# Minibinder mutations at the interface with a Leptospira MqsA family antitoxin

The target is a type II toxin-antitoxin system MqsA family antitoxin from Leptospira.

Target sequence: MKEKVWKDCPSCGSRDSMQYKKKQKFTAKVHGSDETVNVTDLDGYFCSVCGEGIYTRQSQAKINEEVARVKAIIASKEVTVSEVIKVEELTGLLKTTRQNIHSMMKTGKLPYVIVSGEMKPYRATLTKARELVKKSKVRSLISH

Starting binder sequence: QEDYTEEEMEALRKAFQAARKYIKKHGVDKKEFIVQLSGGLPKIYSDNPKYPLDKYFDPDMSEEEILELIEEEIENQ

Predicted starting complex, target first:
């Protein structure tokens, strides 16, 4: 009956080992700092044999948003206001809307800084966006 | 879209297998790598300075291609 998203462990290969669990925690250090991310009240599938886990889509989104926020706090300590850029540089480059840029920052696809309590793109945001464009072009050429 | 698609599950499975192969090949503690799906893309993250990794992978990549990129990314840090 519970043959849902995950049955066999995608890591260790154990069959029928994935167990749905609620109220789980995620803890990780942010790369290159001593700041940590702590997220609670998460649901996911966890292997009874090796312990490997996969969070539900909703729980993974909560983790991603918190990781992005902690990284933004770290970046805000080192970035000057002069490095903040206009969203138009990103919407033109990525061929997308302001709303999608905001969503990409919130979900961790683009880095951001916090200025007066608001998410703002900055020079590293533009660098990452350029990498995404290059990656898409290379993949497209290879696929043909 | 509330559940992972078959394509997302397969991409994630390949990322797990690539990470596991790296761990076995190099004697790394398996807890060093976090494999997840973020925005429809598999991602592998490690906060260990000996094996620093924070990289998204193309969902169409084979397990072997992902392993090669893991090795390159870590060697070039």
């Amino acid at each position: 009956m519970k043959e849902k998203v995950w049955k066999d462990c995608p890591s260790c290969g154990s069959r029928d080992s994935m167990q749905y669990k609620k109220k789980q925690k995620f803890t990780a250090k942010v790369h290159g700092s001593d700041e940590t991310v702590n997220v609670t009240d998460l649901d996911g599938y966890f292997c009874s044999v090796c312990g490997e886990g996969i969070y539900t889509r909703q729980s993974q989104a909560k983790i991603n948003e918190e990781v992005a926020r902690v990284k933004a706090i770290i970046a805000s300590k080192e970035v000057t206001v002069s490095e903040v850029i206009k969203v138009e540089e990103l919407t033109g480059l990525l061929k997308t809307t302001r709303q999608n840029i905001h969503s990409m920052m919130k979900t961790g696809k683009l880095p951001y800084v916090i200025v007066s309590g608001e998410m703002k793109p900055y020079r590293a945001t533009l660098t990452k966006a350029r990498e995404l464009v290059k990656k898409s072009k290379v993949r497209s050429l290879i696929s043909h | 879209q509330e559940d992972y698609t078959e394509e997302e599950m397969e991409a994630l499975r390949k990322a797990f297998q690539a990470a596991r192969k790296y761990i076995k090949k190099h004697g790394v503690d398996k807890k060093e790598f976090i494999v997840q799906l973020s925005g429809g893309l598999p991602k592998i993250y490690s906060d260990n300075p000996k094996y620093p990794l924070d990289k998204y992978f193309d969902p169409d990549m084979s397990e072997e291609e992902i392993l090669e990129l893991i090795e390159e990314e870590i060697e070039n840090q």

All structures and binding outcomes here are computed predictions, and none comes from an experiment.

## The third strand and the N-terminal helix

The first mutant changes binder tyrosine 56 to glutamate and is predicted to stabilize the complex. On the third strand, the tyrosine only grazes target Gly108, Lys128 and Lys135, whereas glutamate forms a salt bridge with Lys128. That pairing may outweigh a lost hydrogen bond between binder Ser38 and target Asn64. This mutant becomes the parent sequence, on which further mutations are made.

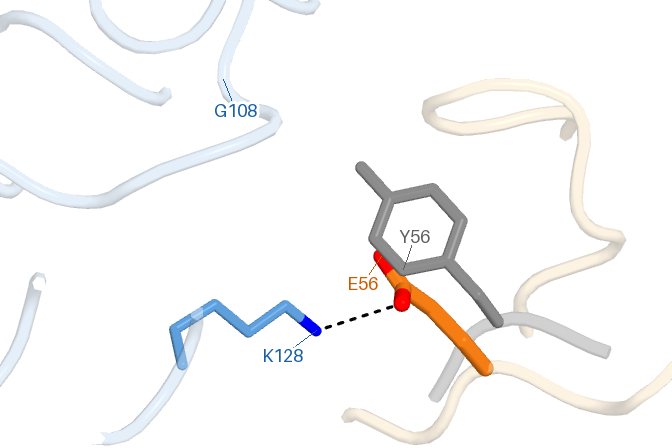
Tyrosine 56 to glutamate, with the old side chain in gray, the new one in orange, and target Gly108 and Lys128 in blue. Here and below, any dashes link polar atoms that lie close in one sampled model; only those that persist from model to model count as bonds in the text.

Changing glutamate 2 to isoleucine, arginine 20 to aspartate, leucine 37 to phenylalanine and aspartate 54 to tryptophan is predicted to destabilize the complex greatly. Binder Trp54 lies against target Val67 and Lys71 but gives up the salt bridge to that lysine. On the helix, position 20 loses target Ser11 and Cys12, and the binder shifts its pose. Either loss could matter, and the parent sequence is kept.

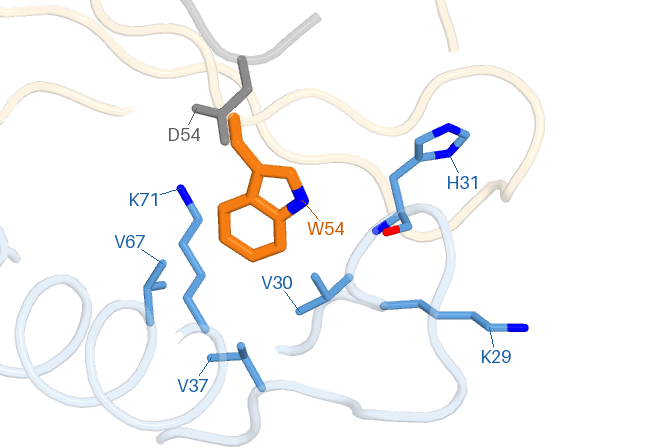
Aspartate 54 to tryptophan, with target His31, Val67 and Lys71.

The next mutant combines glutamine 1 to glutamate, glutamate 8 to valine, leucine 12 to threonine and lysine 30 to arginine. The predicted effect is destabilizing. Binder Arg30 gains a salt bridge to target Glu52, but Val8 cannot keep the one to target Arg57. Binder Thr12 still meets target Trp6, though a small polar side chain probably suits that ring less well than leucine.

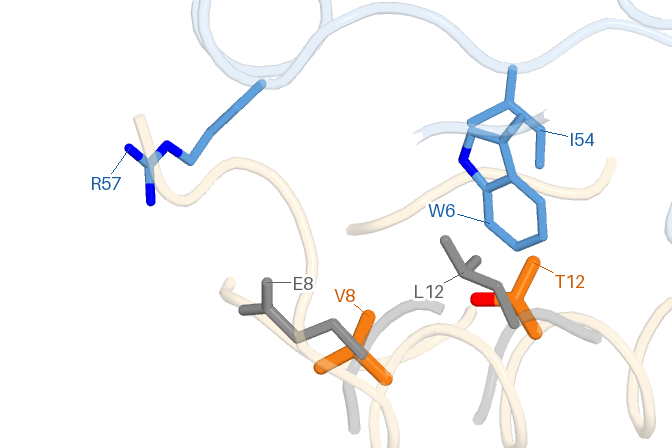
Leucine 12 to threonine and glutamate 8 to valine, with target Trp6, Ile54 and Arg57.

Leucine 12 to isoleucine, together with glycine 39 to histidine, is predicted to stabilize the complex. Binder Ile12 reaches target Ile54 as well as Trp6. In the loop after the first strand, glycine only brushes target Lys109, while histidine rests against target Asn64, Thr107 and Lys109 and hydrogen bonds to Asn64 and the Thr107 backbone. Either mutation could supply the gain, and both enter the parent sequence.

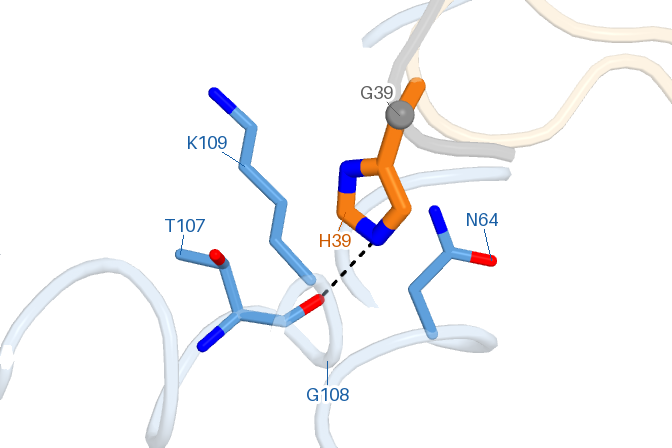
Glycine 39 to histidine, with target Asn64, Thr107, Gly108 and Lys109.

Mutating glutamate 2 to arginine leaves predicted stability about the same. The glutamate makes only glancing contact with target Lys2, Arg57 and Gln58, and the arginine finds no lasting partner, so charge seems to matter little here. The mutation is not kept.

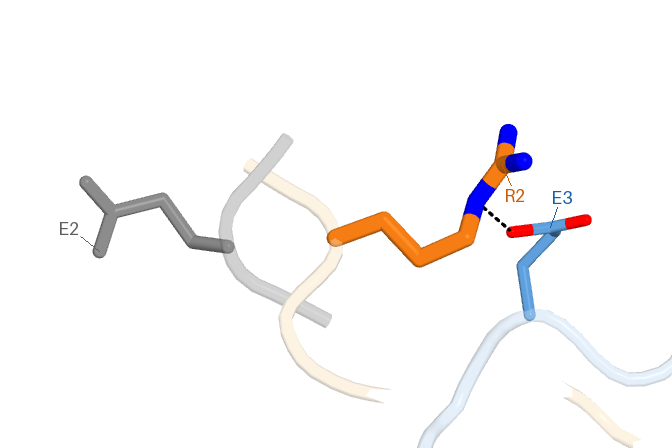
Glutamate 2 to arginine near target Glu3, with the old binder overlaid on the new pose.

With arginine 20 to leucine and proline 59 to methionine, the complex is predicted to be about as stable as before. Binder Leu20 loses the hydrogen bond to target Ser11 and the contact with Cys12, while position 59 loses a faint contact with target Arg139. The Arg20 contacts therefore appear dispensable, unless something else in this mutant compensates. The parent sequence stays.

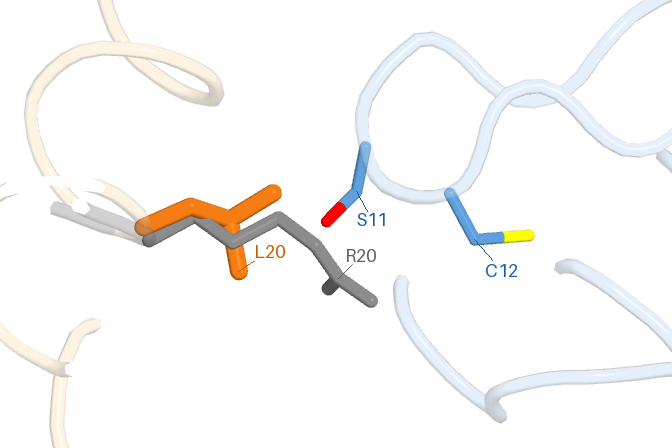
Arginine 20 to leucine, with target Ser11 and Cys12.

## The strands and nearby loops

On its own, leucine 53 to tyrosine is predicted to destabilize the complex. This third-strand position goes from skimming target His31 to hydrogen bonding with it through the binder backbone. Elsewhere, binder Arg20 and Ser38 lose their hydrogen bonds to target Ser11 and Asn64, which suggests that the mutation disturbs how the binder sits.

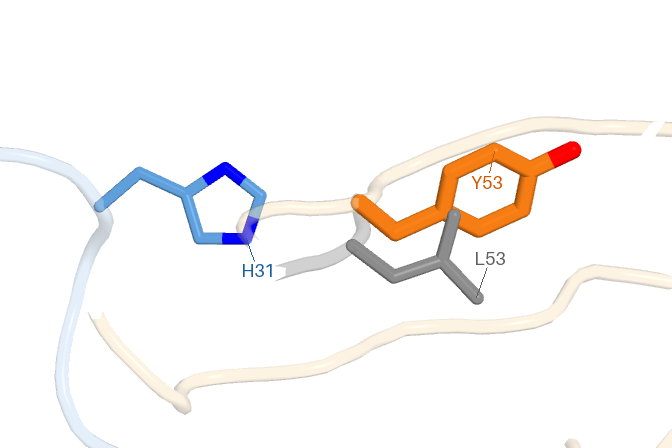
Leucine 53 to tyrosine, with target His31.

Changing histidine 39 to asparagine has no clear effect on predicted stability. Asparagine retains contact with target Lys109 but drops the interactions with Asn64 and Thr107, so the histidine's hydrogen bonds seem less important than they look. The parent sequence keeps His39.

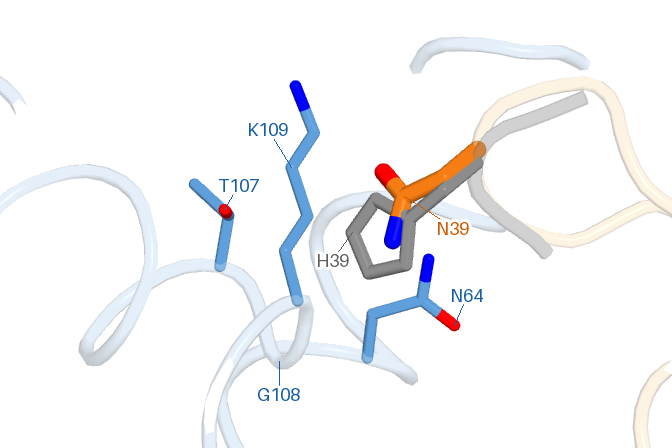
Histidine 39 to asparagine, with target Asn64, Thr107, Gly108 and Lys109.

A mutant carrying tyrosine 4 to histidine, leucine 37 to phenylalanine, lysine 43 to glutamate and aspartate 47 to asparagine is predicted to stabilize the complex. Binder His4 trades contacts along target Ile54 to Arg57 for a hydrogen bond to target Trp6, and binder Phe37 remains peripheral. Replacing binder Lys43 removes a positive charge near target Lys71, while binder Asn47 meets target Ala28 and hydrogen bonds to the Lys29 backbone.

Less repulsion and added backbone bonding are plausible causes, although no mutation is isolated. The gain comes despite loss of the salt bridge from binder Glu56 to target Lys128. All four mutations join the parent sequence.

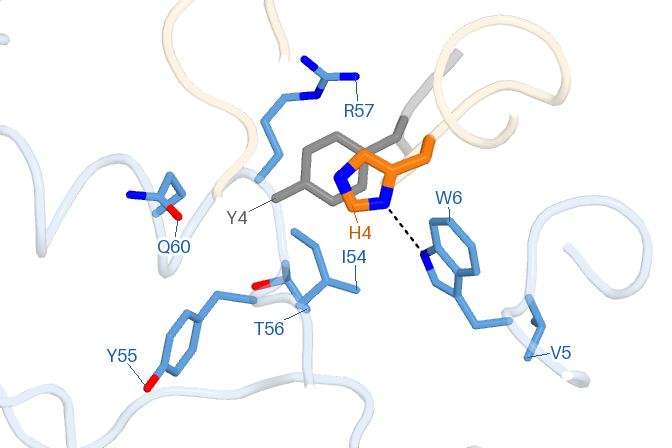
Tyrosine 4 to histidine, with target Trp6, Ile54, Tyr55, Thr56 and Arg57.

Combining lysine 30 to arginine, isoleucine 34 to glutamate, tyrosine 45 to proline and leucine 53 to isoleucine gives a large predicted destabilization. On the second strand, binder Tyr45 lies against target Ala28 and His31 and hydrogen bonds to the Lys29 backbone. Proline keeps none of this, and the pose moves. Proline's poor fit in strands and the charge of binder Glu34 against target Phe26 may both contribute. A new salt bridge from binder Arg30 to target Glu52 does not rescue the mutant.

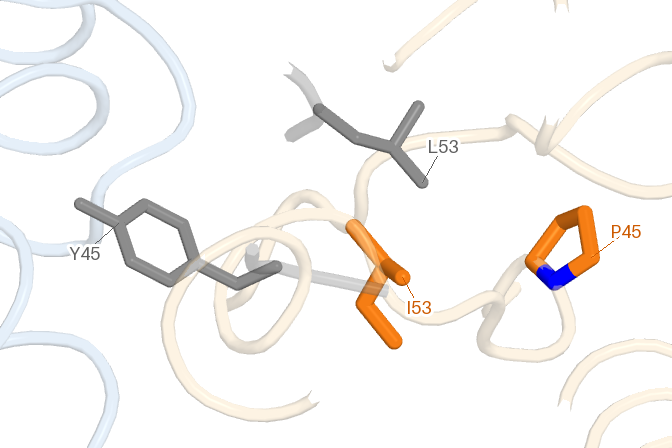
Tyrosine 45 to proline and leucine 53 to isoleucine, with the old binder overlaid on the new pose and no target residue near enough to draw.

Isoleucine 34 to tryptophan is predicted to destabilize the complex. Both side chains reach target Phe26 from the first strand, but in the mutant, binder Tyr45 and Ser46 lose their contacts with target His31. The bulkier ring may push the neighbouring strand out of place.

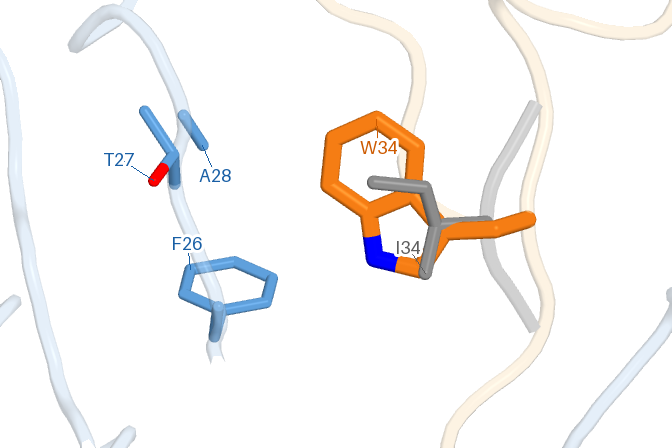
Isoleucine 34 to tryptophan, with target Phe26, Thr27 and Ala28.

Further along that strand, glutamine 36 to aspartate is predicted to destabilize the complex severely. Aspartate stays against target Gln60 and even hydrogen bonds to it, so the local contacts do not explain the result. A short, charged side chain may be costly near hydrophobic target Phe26, Ile54 and Ile63. Binder Asp3 also loses a backbone hydrogen bond to target Arg57, and binder Tyr45 loses target His31.

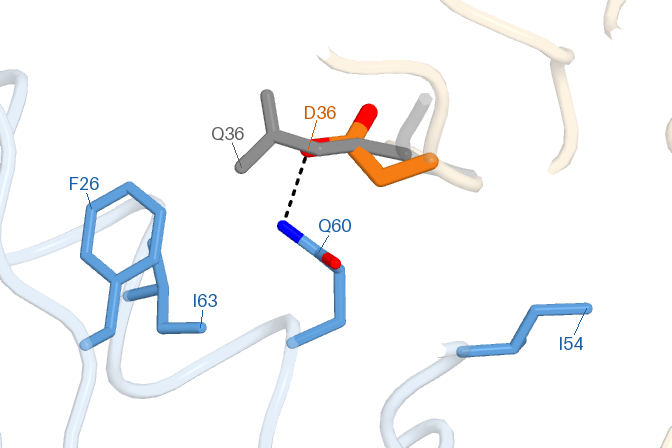
Glutamine 36 to aspartate, with target Phe26, Ile54, Gln60 and Ile63.

## The helix surface and the strand edges

Changing lysine 24 to glutamate destabilizes the modelled complex. Neither residue holds a target contact from this helix position. The hydrogen bond from binder His4 to target Trp6 disappears, but the contacts offer no direct link to the charge reversal.

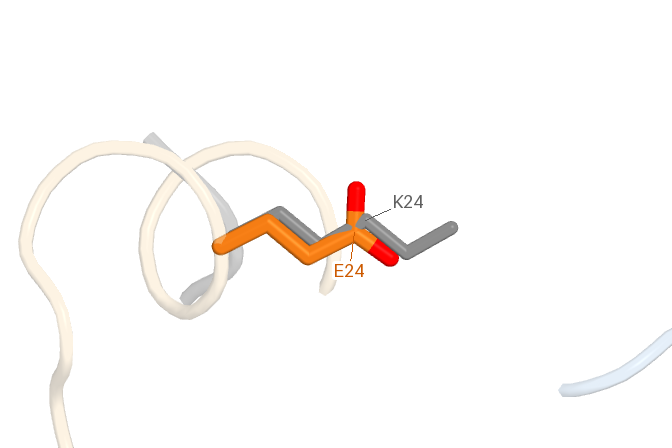
Lysine 24 to glutamate, with no target residue near enough to draw.

Together, aspartate 3 to glutamate, isoleucine 12 to histidine, arginine 20 to aspartate and leucine 53 to isoleucine are predicted to destabilize the complex greatly. Binder Glu3 touches target Thr56 instead of hydrogen bonding with Arg57. Binder His12 loses target Ile54, and binder Asp20 loses target Ser11 and Cys12, while position 53 remains marginal. Weakening at several points along the N-terminal loop and helix is a likely cause.

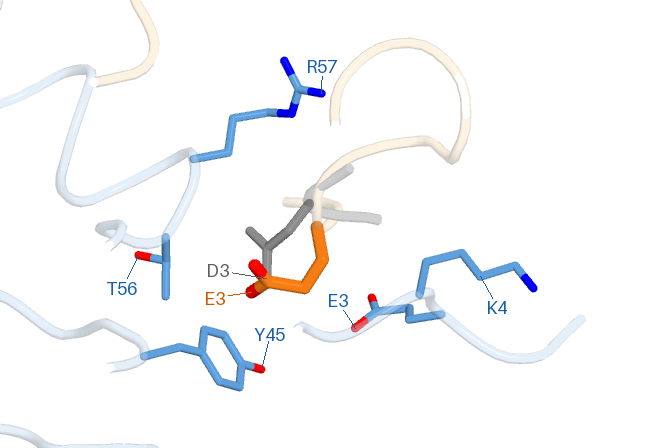
Aspartate 3 to glutamate, with target Glu3, Lys4, Thr56 and Arg57.

For leucine 53 to valine, the prediction is a less stable complex. Both residues scarcely reach target His31, so direct contacts give little explanation. Since larger tyrosine and smaller valine each do worse, leucine may be supporting the binder's own fold.

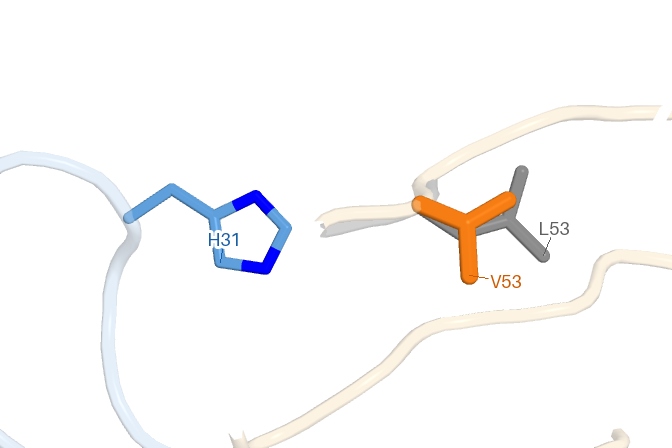
Leucine 53 to valine, with target His31.

Glutamate 6 to asparagine is predicted to destabilize the complex. Neither side chain has a persistent target partner, though binder His4 again loses its hydrogen bond to target Trp6. Asparagine favors helices less than glutamate does and might unsettle the adjoining loop, but the cause is uncertain.

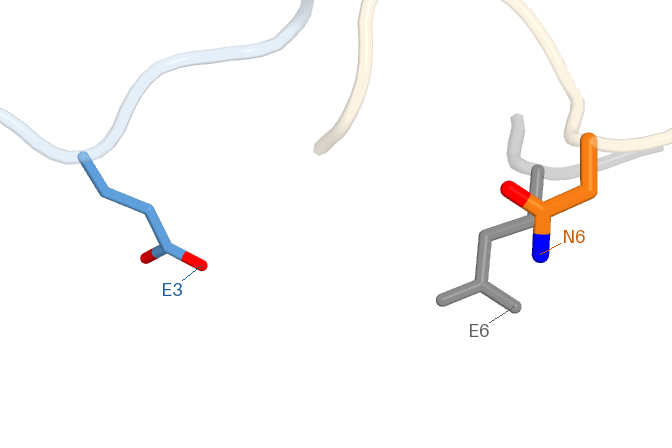
Glutamate 6 to asparagine, with target Glu3.

Pairing arginine 20 to serine with leucine 53 to valine is predicted to be destabilizing. Binder Ser20 no longer reaches target Ser11 or Cys12, and binder Val53 only brushes target His31. The valine mutation is already unfavorable alone, so the result cannot be pinned on serine.

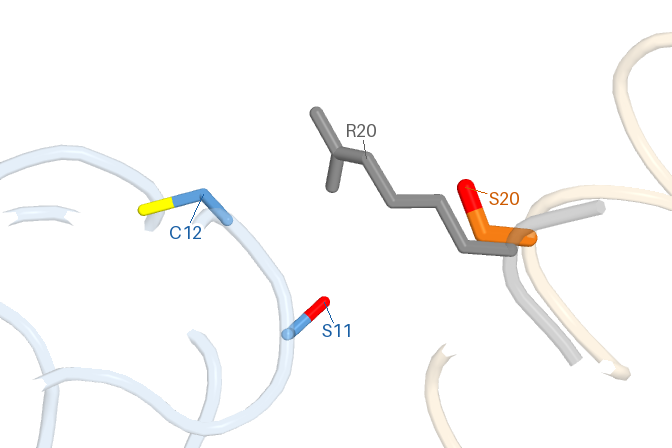
Arginine 20 to serine, with target Ser11 and Cys12.

Serine 38 to isoleucine with leucine 53 to tryptophan is predicted to destabilize the complex sharply. Isoleucine lacks the hydroxyl of serine, and the hydrogen bond to target Asn64 is lost. Binder Trp53 gains a backbone hydrogen bond to target His31 while binder Ser46 loses its own. Both the lost polar contact and the added bulk may contribute, and neither mutation is kept.

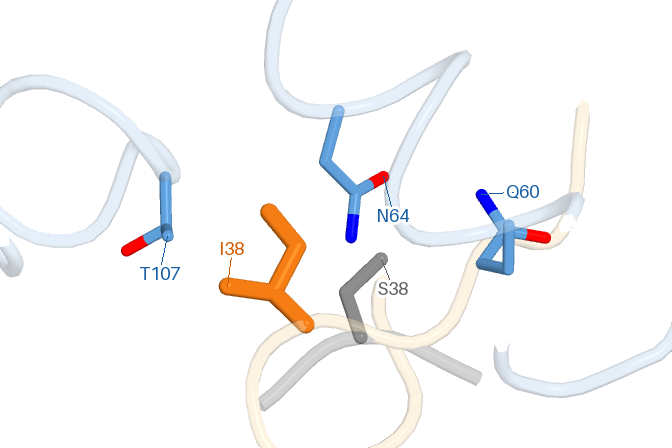
Serine 38 to isoleucine, with target Gln60, Asn64 and Thr107.

## The whole interface

The best design carries tyrosine 4 to histidine, leucine 12 to isoleucine, leucine 37 to phenylalanine, glycine 39 to histidine, lysine 43 to glutamate, aspartate 47 to asparagine and tyrosine 56 to glutamate. Its complex is predicted to be far more stable than the starting one, and its interface is modelled with confidence.

Final binder sequence: QEDHTEEEMEAIRKAFQAARKYIKKHGVDKKEFIVQFSHGLPEIYSNNPKYPLDKEFDPDMSEEEILELIEEEIENQ

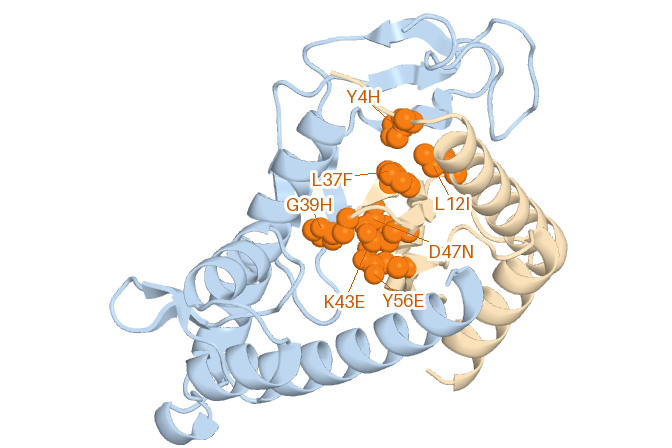
The whole final complex, with the target in pale blue, the binder in pale orange and the side chains that differ from the start as orange spheres.

Along the binder's helix, the predictions favor designs with an aliphatic residue at position 12 against target Trp6 and Ile54, and an acid at position 8 facing target Arg57, though neither position is tested alone. Binder Met9, Arg13, Phe16 and Gln17 cover the target's Trp6, Pro10 and Ser11 region and are never varied. Binder Arg20 extends that surface, where leucine appears tolerable and aspartate occurs only in much poorer mutants.

On the binder's strands, the favored set is Ile34 against target Phe26, neutral Gln36 against target Gln60, small polar Ser38 at target Asn64, and Tyr45 and Asn47 bonding to the target Lys29 backbone. Histidine or asparagine serves at binder position 39, beside target Lys109. Near target Lys71 and Lys128, the better designs carry acids at binder positions 43, 54 and 56, with only the change at 56 shown to help by itself.

The predictions argue against tryptophan at binder position 34, aspartate at 36 and, less directly, proline at 45. They also favor retaining binder Glu6, Lys24 and Leu53, where single mutations destabilize the modelled complex despite little or no contact with the target.